# Fitting a minibinder to a helical surface of acetyl-CoA acetyltransferase

A phenylalanine sat amid the helices of the target site, with a second phenylalanine one turn away and charged side chains nearby. The target was acetyl-CoA acetyltransferase from Actinomycetes, possibly a single domain of it, and the binder was a 71-residue minibinder. Nothing here was measured: the structures were predicted, and every outcome was inferred from them.

Target sequence: MPQITFTMATACETVDSVYATLSSGTQTMIAKGVRAEALGETSTVHAVLAKLKPLFLSTGNTFADTASKVSDPDMKAALNKLAEAARKEATFSSFAQFRSLESMTAAPEAVLKQKCSQAGSPLQNIE

Starting binder: SYREEIERLVDAVSDELLTFGILSFGSPSPENRAAFDELVRAFLARDPDEISLAEVADAFADLYERLARRR

The predicted pose of the binder on its target:
């Protein structure tokens, strides 16, 4: 099977597309879920998280696949860390649990932002 | 006390919604963060006996959706 190697620009566009999909596809579900959690409506929380789980798993798979296709070792390591975080998010049973990943995701996301900016393909769907 | 419950809920709901900026789920600009902080201050300045838990949850969820739609 031929292997595909991404340029940094292609990797950045792929990553940015994932962030765009997460942002555009989840906002109403996040608002509903956080509201339900605040009111103690646990069955609604679980239903919303069940709908989000495929998006988190898809994100994890895409970040890991992209990592296998980039040559830059810092970019590869950052993408694999974010894939790991996304897979963990897919297991959460409450919205409060997402804060536990801030320490895991901050540095890898900074690497992505820096590498993509340096490559002329800055991420547009992440702060 | 009920005051403490309101304060905890206001902070928790705000923090949880802002957390989703980590993966750009509703990426908060400085203006968006300021809007959440303003709503927090507004609730904390009110008499907690005049605030229901549902009112707090609704207000923050509605703010989040409005800000997300402006993107």
């Amino acid at each position: 099977m031929p292997q595909i190697t991404f340029t940094m620009a292609t990797a950045c566009e792929t990553v940015d597309s994932v962030y765009a999909t997460l942002s555009s596809g989840t906002q109403t579900m996040i608002a509903k879920g956080v509201r339900a959690e605040a009111l103690g409506e646990t069955s609604t929380v679980h239903a919303v998280l069940a709908k989000l789980k495929p998006l988190f798993l898809s994100t994890g798979n895409t970040f890991a696949d992209t990592a296998s296709k980039v040559s830059d070792p810092d970019m590869k390591a950052a993408l694999n860390k974010l894939a790991e975080a996304a897979r963990k998010e897919a297991t959460f049973s409450s919205f409060a649990q997402f804060r536990s990943l801030e320490s895991m995701t901050a540095a890898p996301e900074a690497v992505l932002k820096q590498k993509c900016s340096q490559a002329g393909s800055p991420l547009q769907n992440i702060e | 006390s009920y005051r403490e419950e309101i304060e905890r809920l206001v902070d928790a709901v705000s923090d949880e919604l802002l957390t989703f900026g980590i993966l750009s789920f509703g990426s908060p600009s400085p203006e968006n963060r300021a809007a959440f902080d303003e709503l927090v201050r507004a609730f904390l300045a009110r008499d907690p006996d005049e605030i229901s838990l549902a009112e707090v949850a609704d207000a923050f969820a509605d703010l989040y959706e409005r800000l997300a739609r402006r993107r």

That phenylalanine, target F95, formed a nonpolar patch with I30, V34 and F98. The binder's first helix lay across it, with F20 against target I30, F95 and F98. From the binder's third helix, Y64 met target Q27 and I30, and D58 formed a salt bridge with target R35. Each candidate was built from the best design so far and compared with it. All substitutions were in the binder.

## L9W + F20W

L9W + F20W ranked far worse. Binder L9 had rested against target A38, and F20 against the nonpolar patch, but the candidate could not be placed reliably on the target. Tryptophan may have been too bulky at either position.

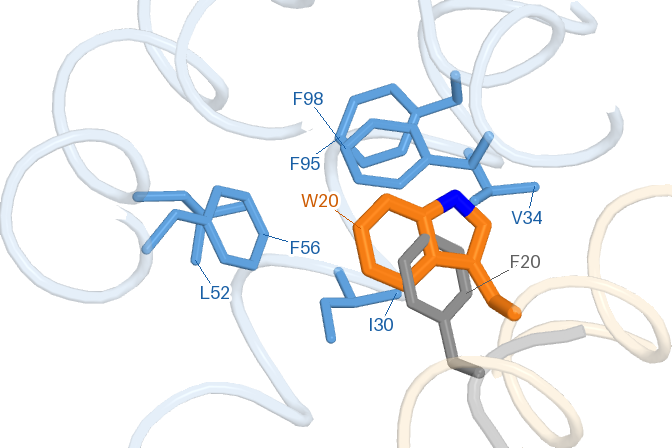
F20W near target I30, V34, F95 and F98, with the old side chain gray, the new one orange and target residues blue. The close-ups each come from a single predicted structure, whose polar contacts are dashed; the discussion ignores those that don't recur across predictions.

## E16K + S24V

E16K + S24V was predicted to bind worse. Binder E16 had touched target V34 and A96, close to the like charge of E37, while S24 met target I126. Charge reversal might have relieved that repulsion, but the modelled arrangement was too uncertain to show what either new residue did.

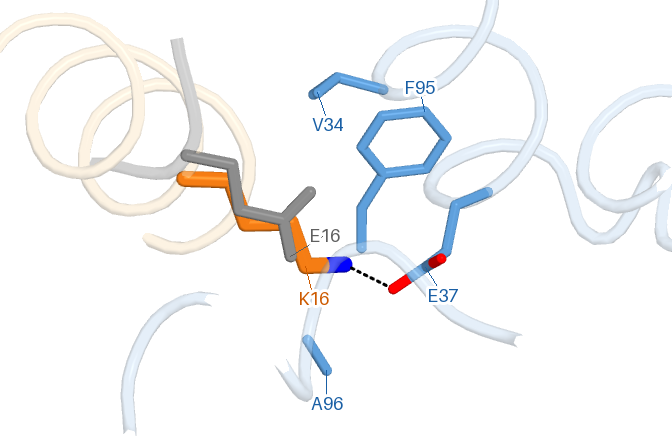
E16K with target V34, E37, F95 and A96.

## R41E

R41E ranked worse. Binder R41, on the second helix, had made no consistent contact with the target, and the candidate had no dependable binding pose. The contacts did not explain the decline.

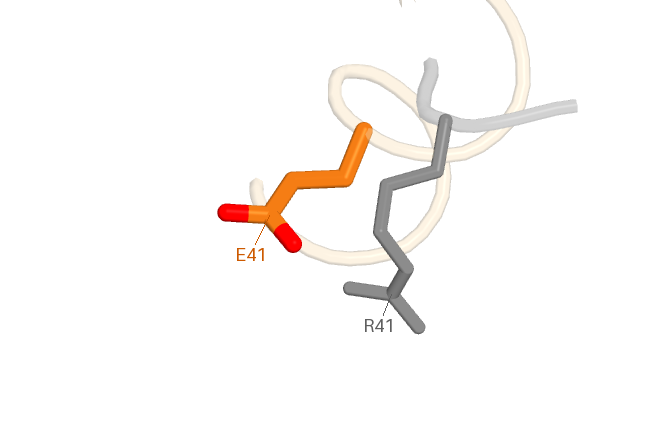
R41E, with no target residue near enough to draw.

## L53K

With L53K, the modelled interaction became far stronger, and the substitution was kept. Both leucine and lysine only grazed target L39 from the third helix. Elsewhere, binder D15 gained a salt bridge with target R99, and E16 reached target F95. The benefit may have been indirect, perhaps because replacing a peripheral leucine helped the binder settle differently.

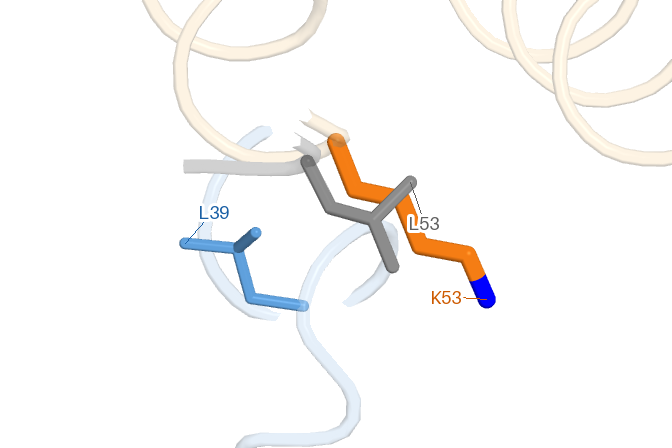
L53K beside target L39.

## E16L + G21L

E16L + G21L ranked better and became the best design so far. Binder L16 kept the glutamate's contacts with target V34, F95, A96 and R99 without bringing a negative charge near E37, plausibly a better match for these largely nonpolar surroundings. Position 21 stayed off the target, though replacing glycine could have steadied the first helix, so the credit could not be divided. Binder F20 gained contact with target V34, while the salt bridge from D15 to target R99 disappeared.

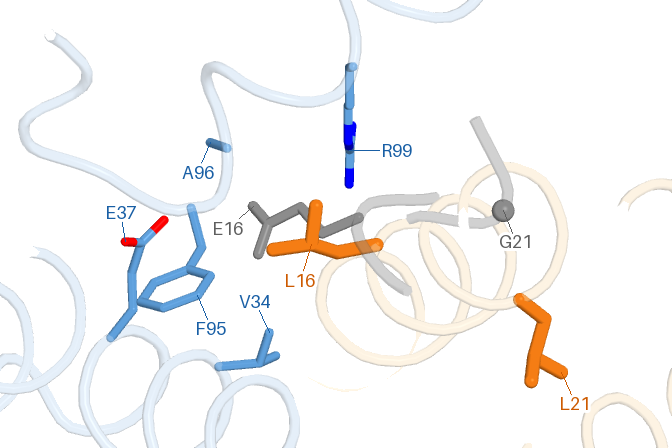
E16L + G21L with target V34, E37, F95, A96 and R99.

## F20Y

F20Y alone was predicted to be strongly deleterious. The binder's tyrosine touched the same target residues as phenylalanine had: I30, V34, F95 and F98. The likely cost was its hydroxyl, since burying a polar group strips away water without necessarily supplying another hydrogen-bond partner.

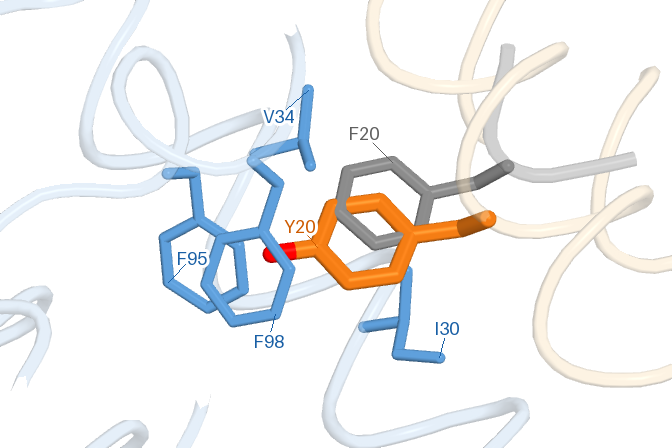
F20Y among target I30, V34, F95 and F98.

## D11R + A68V

D11R + A68V was predicted to bind better, and both substitutions were carried forward. Binder position 11 remained clear of the target. V68 lay against target Q27 as alanine had, perhaps covering more of it, and a backbone hydrogen bond appeared between binder S29 and target E127. Neither substitution was tested separately.

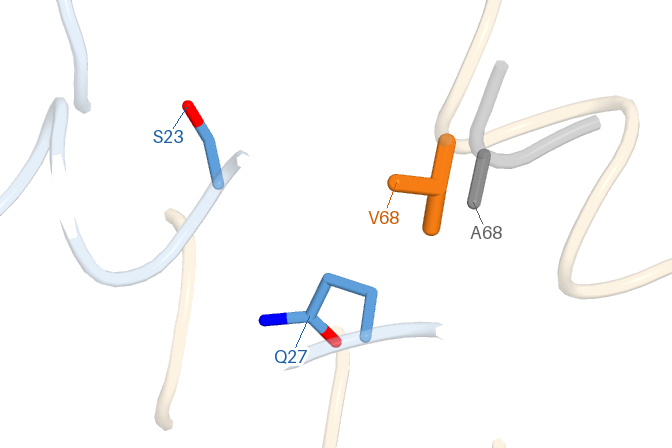
A68V beside target S23 and Q27.

## Y64Q + E65D

Y64Q + E65D ranked far worse. Binder Q64 preserved the tyrosine's hydrogen bond to target Q27 but lost its packing against Q27 and I30. Binder E65 had hydrogen-bonded to target T28 and touched A31, whereas the shorter D65 only brushed T28. Keeping polar character was apparently insufficient when surface coverage and reach were both reduced.

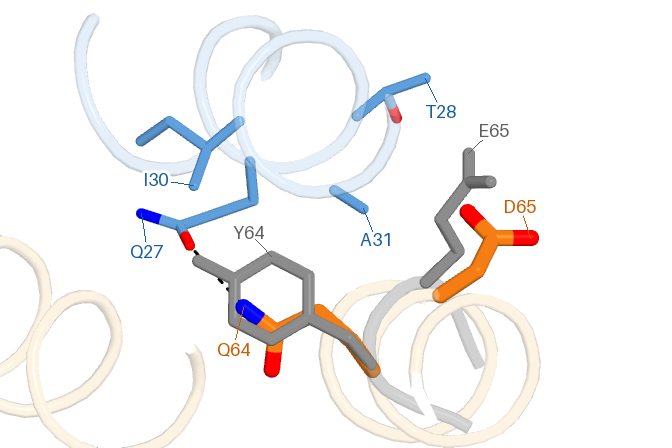
Y64Q + E65D with target Q27, T28, I30 and A31.

## D15W + L16F

The modelled interaction weakened greatly with D15W + L16F. Binder W15 leaned on target R99, which aspartate had hardly reached. F16 retained target V34 and A96 but lost F95 and R99, suggesting that a rigid ring fitted less well than leucine. Hydrogen bonds from binder T19 to target E102 and binder E65 to target T28 also vanished.

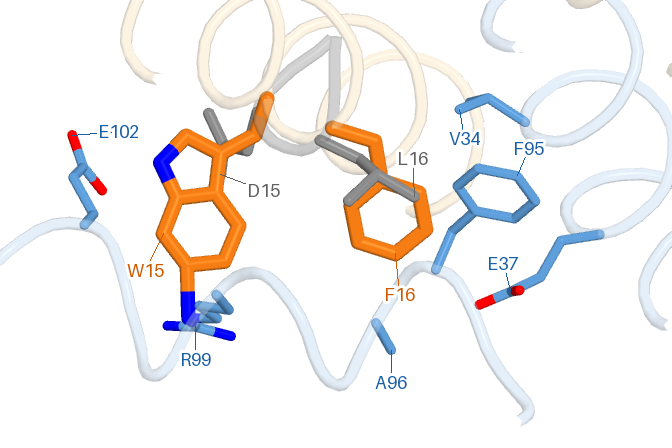
D15W + L16F with target V34, F95, A96, R99 and E102.

## L16G + A57V

L16G + A57V was predicted to bind far worse. Of the leucine's contacts, binder G16 kept only a faint one with target V34. V57 met target R35 and L39 just as alanine had, while binder E65 lost its hold on target T28 and A31. Glycine probably left a gap and loosened the helix, although valine may have contributed to the decline.

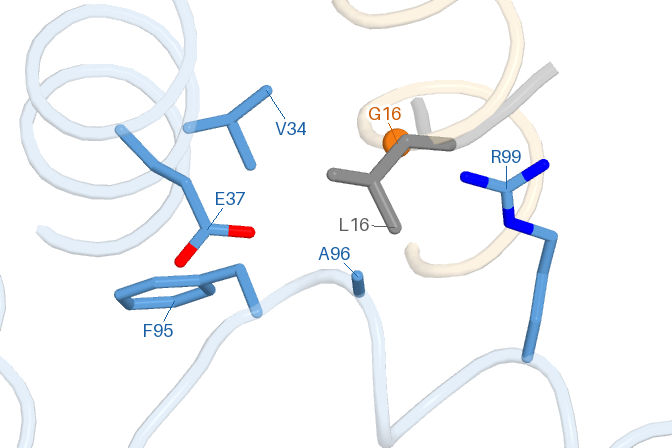
L16G with target V34, E37, F95, A96 and R99.

## V10I

V10I was predicted to be neutral and was not retained. Neither side chain engaged the target from this first-helix position. The backbone hydrogen bond between binder S29 and target E127 disappeared, suggesting that it mattered little.

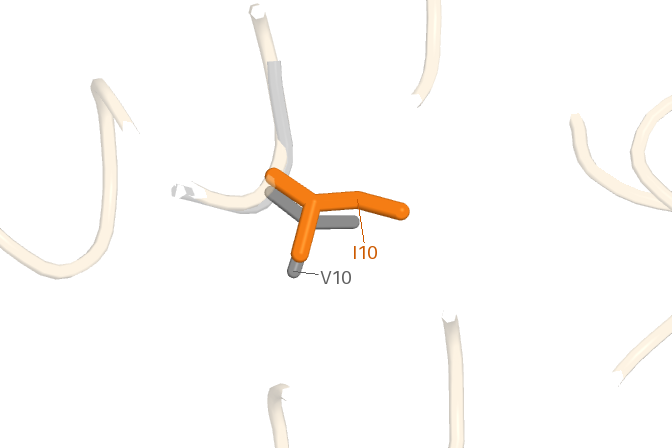
V10I, with no target residue within drawing range.

## L9Q + G26I

L9Q + G26I ranked far worse. Binder L9 had covered target A38, and the loop residue G26 had skimmed target E109 and I126. No trustworthy pose emerged for the candidate. Glutamine may have suited the nonpolar contact poorly, or isoleucine may have prevented a turn that glycine allowed.

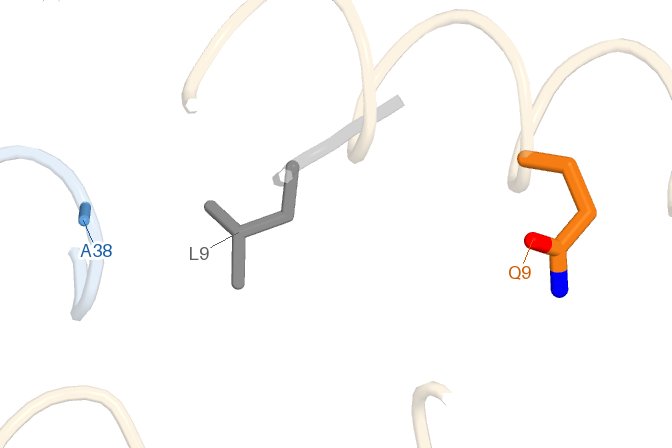
L9Q near target A38, with the variant laid onto the earlier design's pose.

## D15W + P28K

For D15W + P28K, predicted binding was much weaker. Binder D15 and the loop residue P28 had made only marginal contacts, with target R99 and E127 respectively, and the candidate's placement was uncertain. D15W had now appeared in two unfavorable pairs, which cast suspicion on it without isolating its effect.

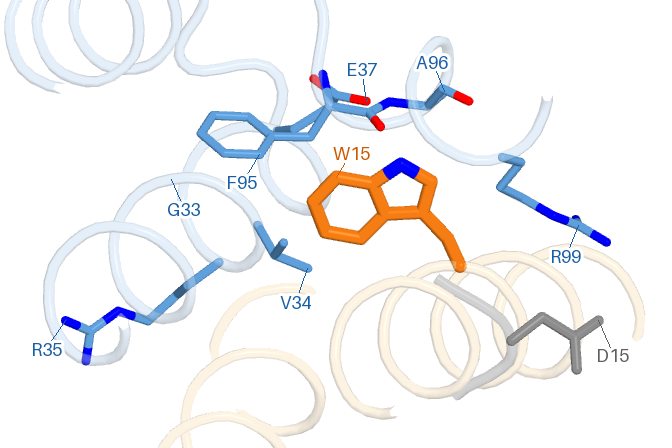
D15W near target V34, E37, A96 and R99, with the variant laid onto the earlier design's pose.

## V13I + L23F

V13I + L23F ranked worse. Binder I13 made fuller contact with target V34 than valine had, and F23 added target E102 to the leucine's partners, F98 and L101. However, binder I22 lost E102, and the bond from binder S29 to target E127 was absent. The larger side chains may have displaced a neighbor instead of filling empty space.

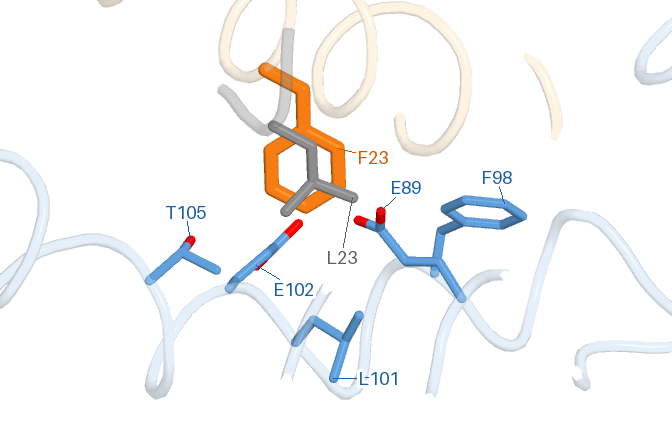
L23F with target E89, F98, L101, E102 and T105.

## L9F + L23E

L9F + L23E was predicted to be highly deleterious. Binder F9 still met target A38. E23, however, gave up the leucine's contacts with target F98 and L101 and brought a negative charge near target E89, a plausible double penalty. Binder F25 also lost target S23 and Q27.

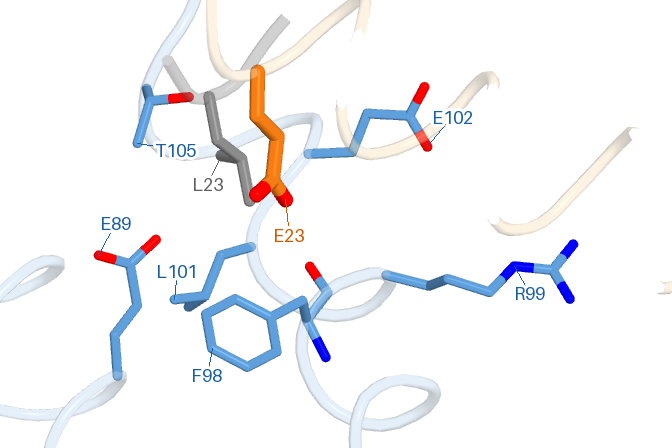
L23E with target E89, F98, L101 and E102.

## L9V + K53M

L9V + K53M left the ranking about the same, and neither substitution was kept. Binder V9 had a lighter touch on target A38 than leucine, while M53 grazed target L39 as lysine had. Unless the two effects cancelled, position 9 tolerated a smaller aliphatic residue, and the earlier gain at 53 did not require a positive charge.

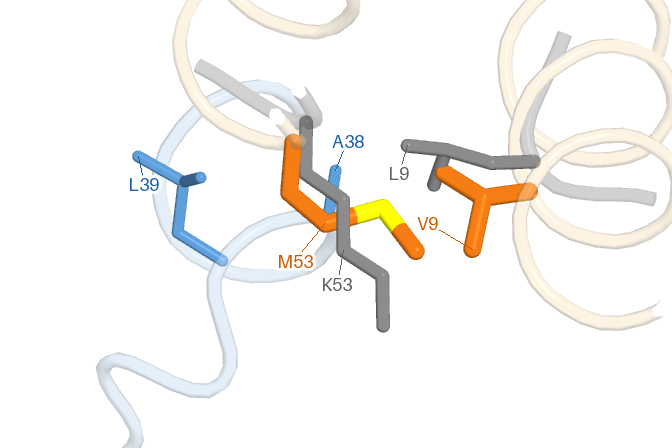
L9V + K53M beside target A38 and L39.

## F20M + A61M

The modelled interaction was essentially unchanged by F20M + A61M, which was not carried forward. Binder M20 kept target I30, F95 and F98 but lost V34. On the third helix, M61 settled against target A31 and R35, which alanine had scarcely reached. A flexible nonpolar side chain thus seemed acceptable at 20, though M61 may have offset a loss.

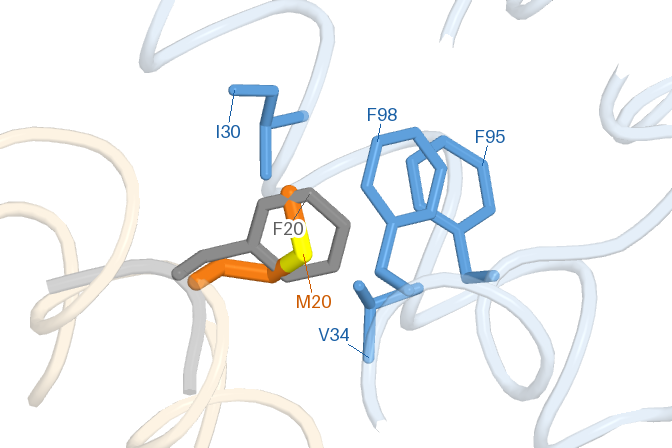
F20M among target I30, V34, F95 and F98.

## L9R + Y64W

L9R + Y64W ranked far worse. Binder R9 abandoned target A38. W64 hydrogen-bonded to the backbone of target Q27 and touched I30 and A31, but lacked the tyrosine's packing against Q27. Binder F25 also lost Q27, and E65 lost its bond to target T28. Either the missing nonpolar contact or the larger ring could have been responsible.

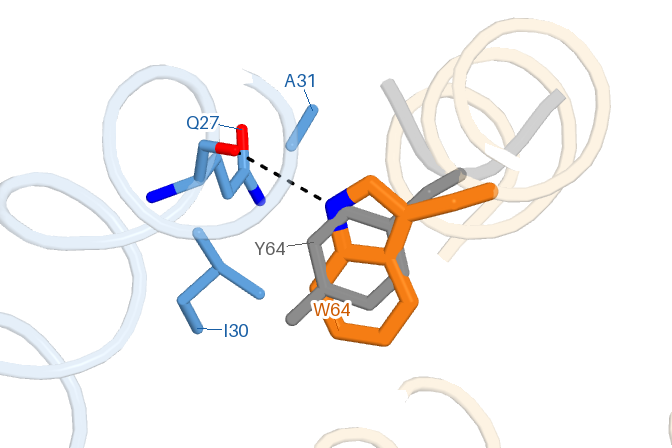
Y64W with target Q27, I30 and A31.

## L18I + P28V

L18I + P28V was predicted to be beneficial, and both substitutions were kept. Binder position 18 stayed off the target, V28 gave up the proline's slight contact with target E127, and the backbone bond from binder S29 to E127 disappeared. These contacts did not account for the gain, which may have arisen within the binder.

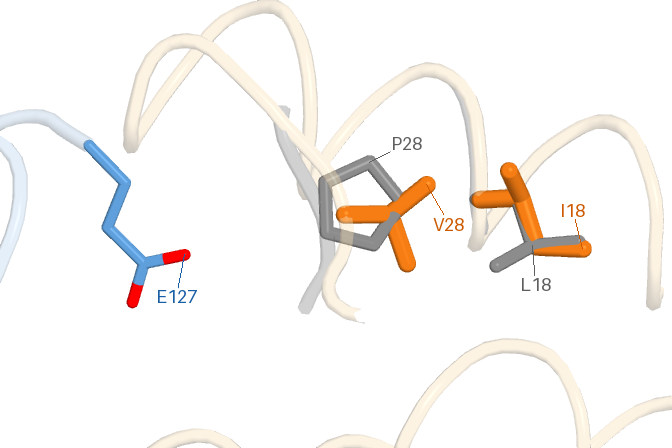
L18I + P28V with target E127.

## What the predictions favor

The L18I + P28V candidate was the best overall. It carried D11R + E16L + L18I + G21L + P28V + L53K + A68V, had a confidently modelled interface, and ranked far better than the starting design.

Final binder: SYREEIERLVRAVSDLLITFLILSFGSVSPENRAAFDELVRAFLARDPDEISKAEVADAFADLYERLVRRR

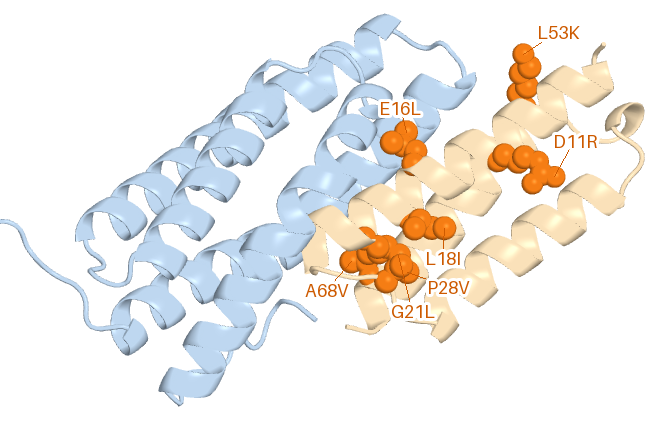
The final complex, with the target pale blue, the binder pale orange and side chains that differ from the start as orange spheres.

On the binder's first helix, the predictions favored nonpolar side chains of well-matched size. Phenylalanine at 20 covered target I30, V34, F95 and F98, with methionine a possible alternative. Leucine suited position 16, against target V34, F95, A96 and R99, and position 23, against target F98 and L101. Leucine, or perhaps valine, served at 9 beside target A38.

On the third helix, the favored design combined packing with polar contacts. Binder Y64 covered target Q27 and I30 while hydrogen-bonding to Q27, E65 reached target T28, and V68 lay against Q27. Salt bridges from binder D58 to target R35 and binder R71 to target E127, and hydrogen bonds from binder T19 to target R99 and E102, were also present, though these binder positions were never varied. Several retained substitutions hardly met the target, so positions outside the interface also deserved attention.

The clearest thing to avoid was a hydroxyl at binder position 20. On the less certain evidence of paired substitutions, the predictions also disfavored tryptophan at 15 or 20; lysine, glycine or phenylalanine at 16; glutamate or phenylalanine at 23; aromatic or polar residues at 9; and replacing Y64 or shortening E65.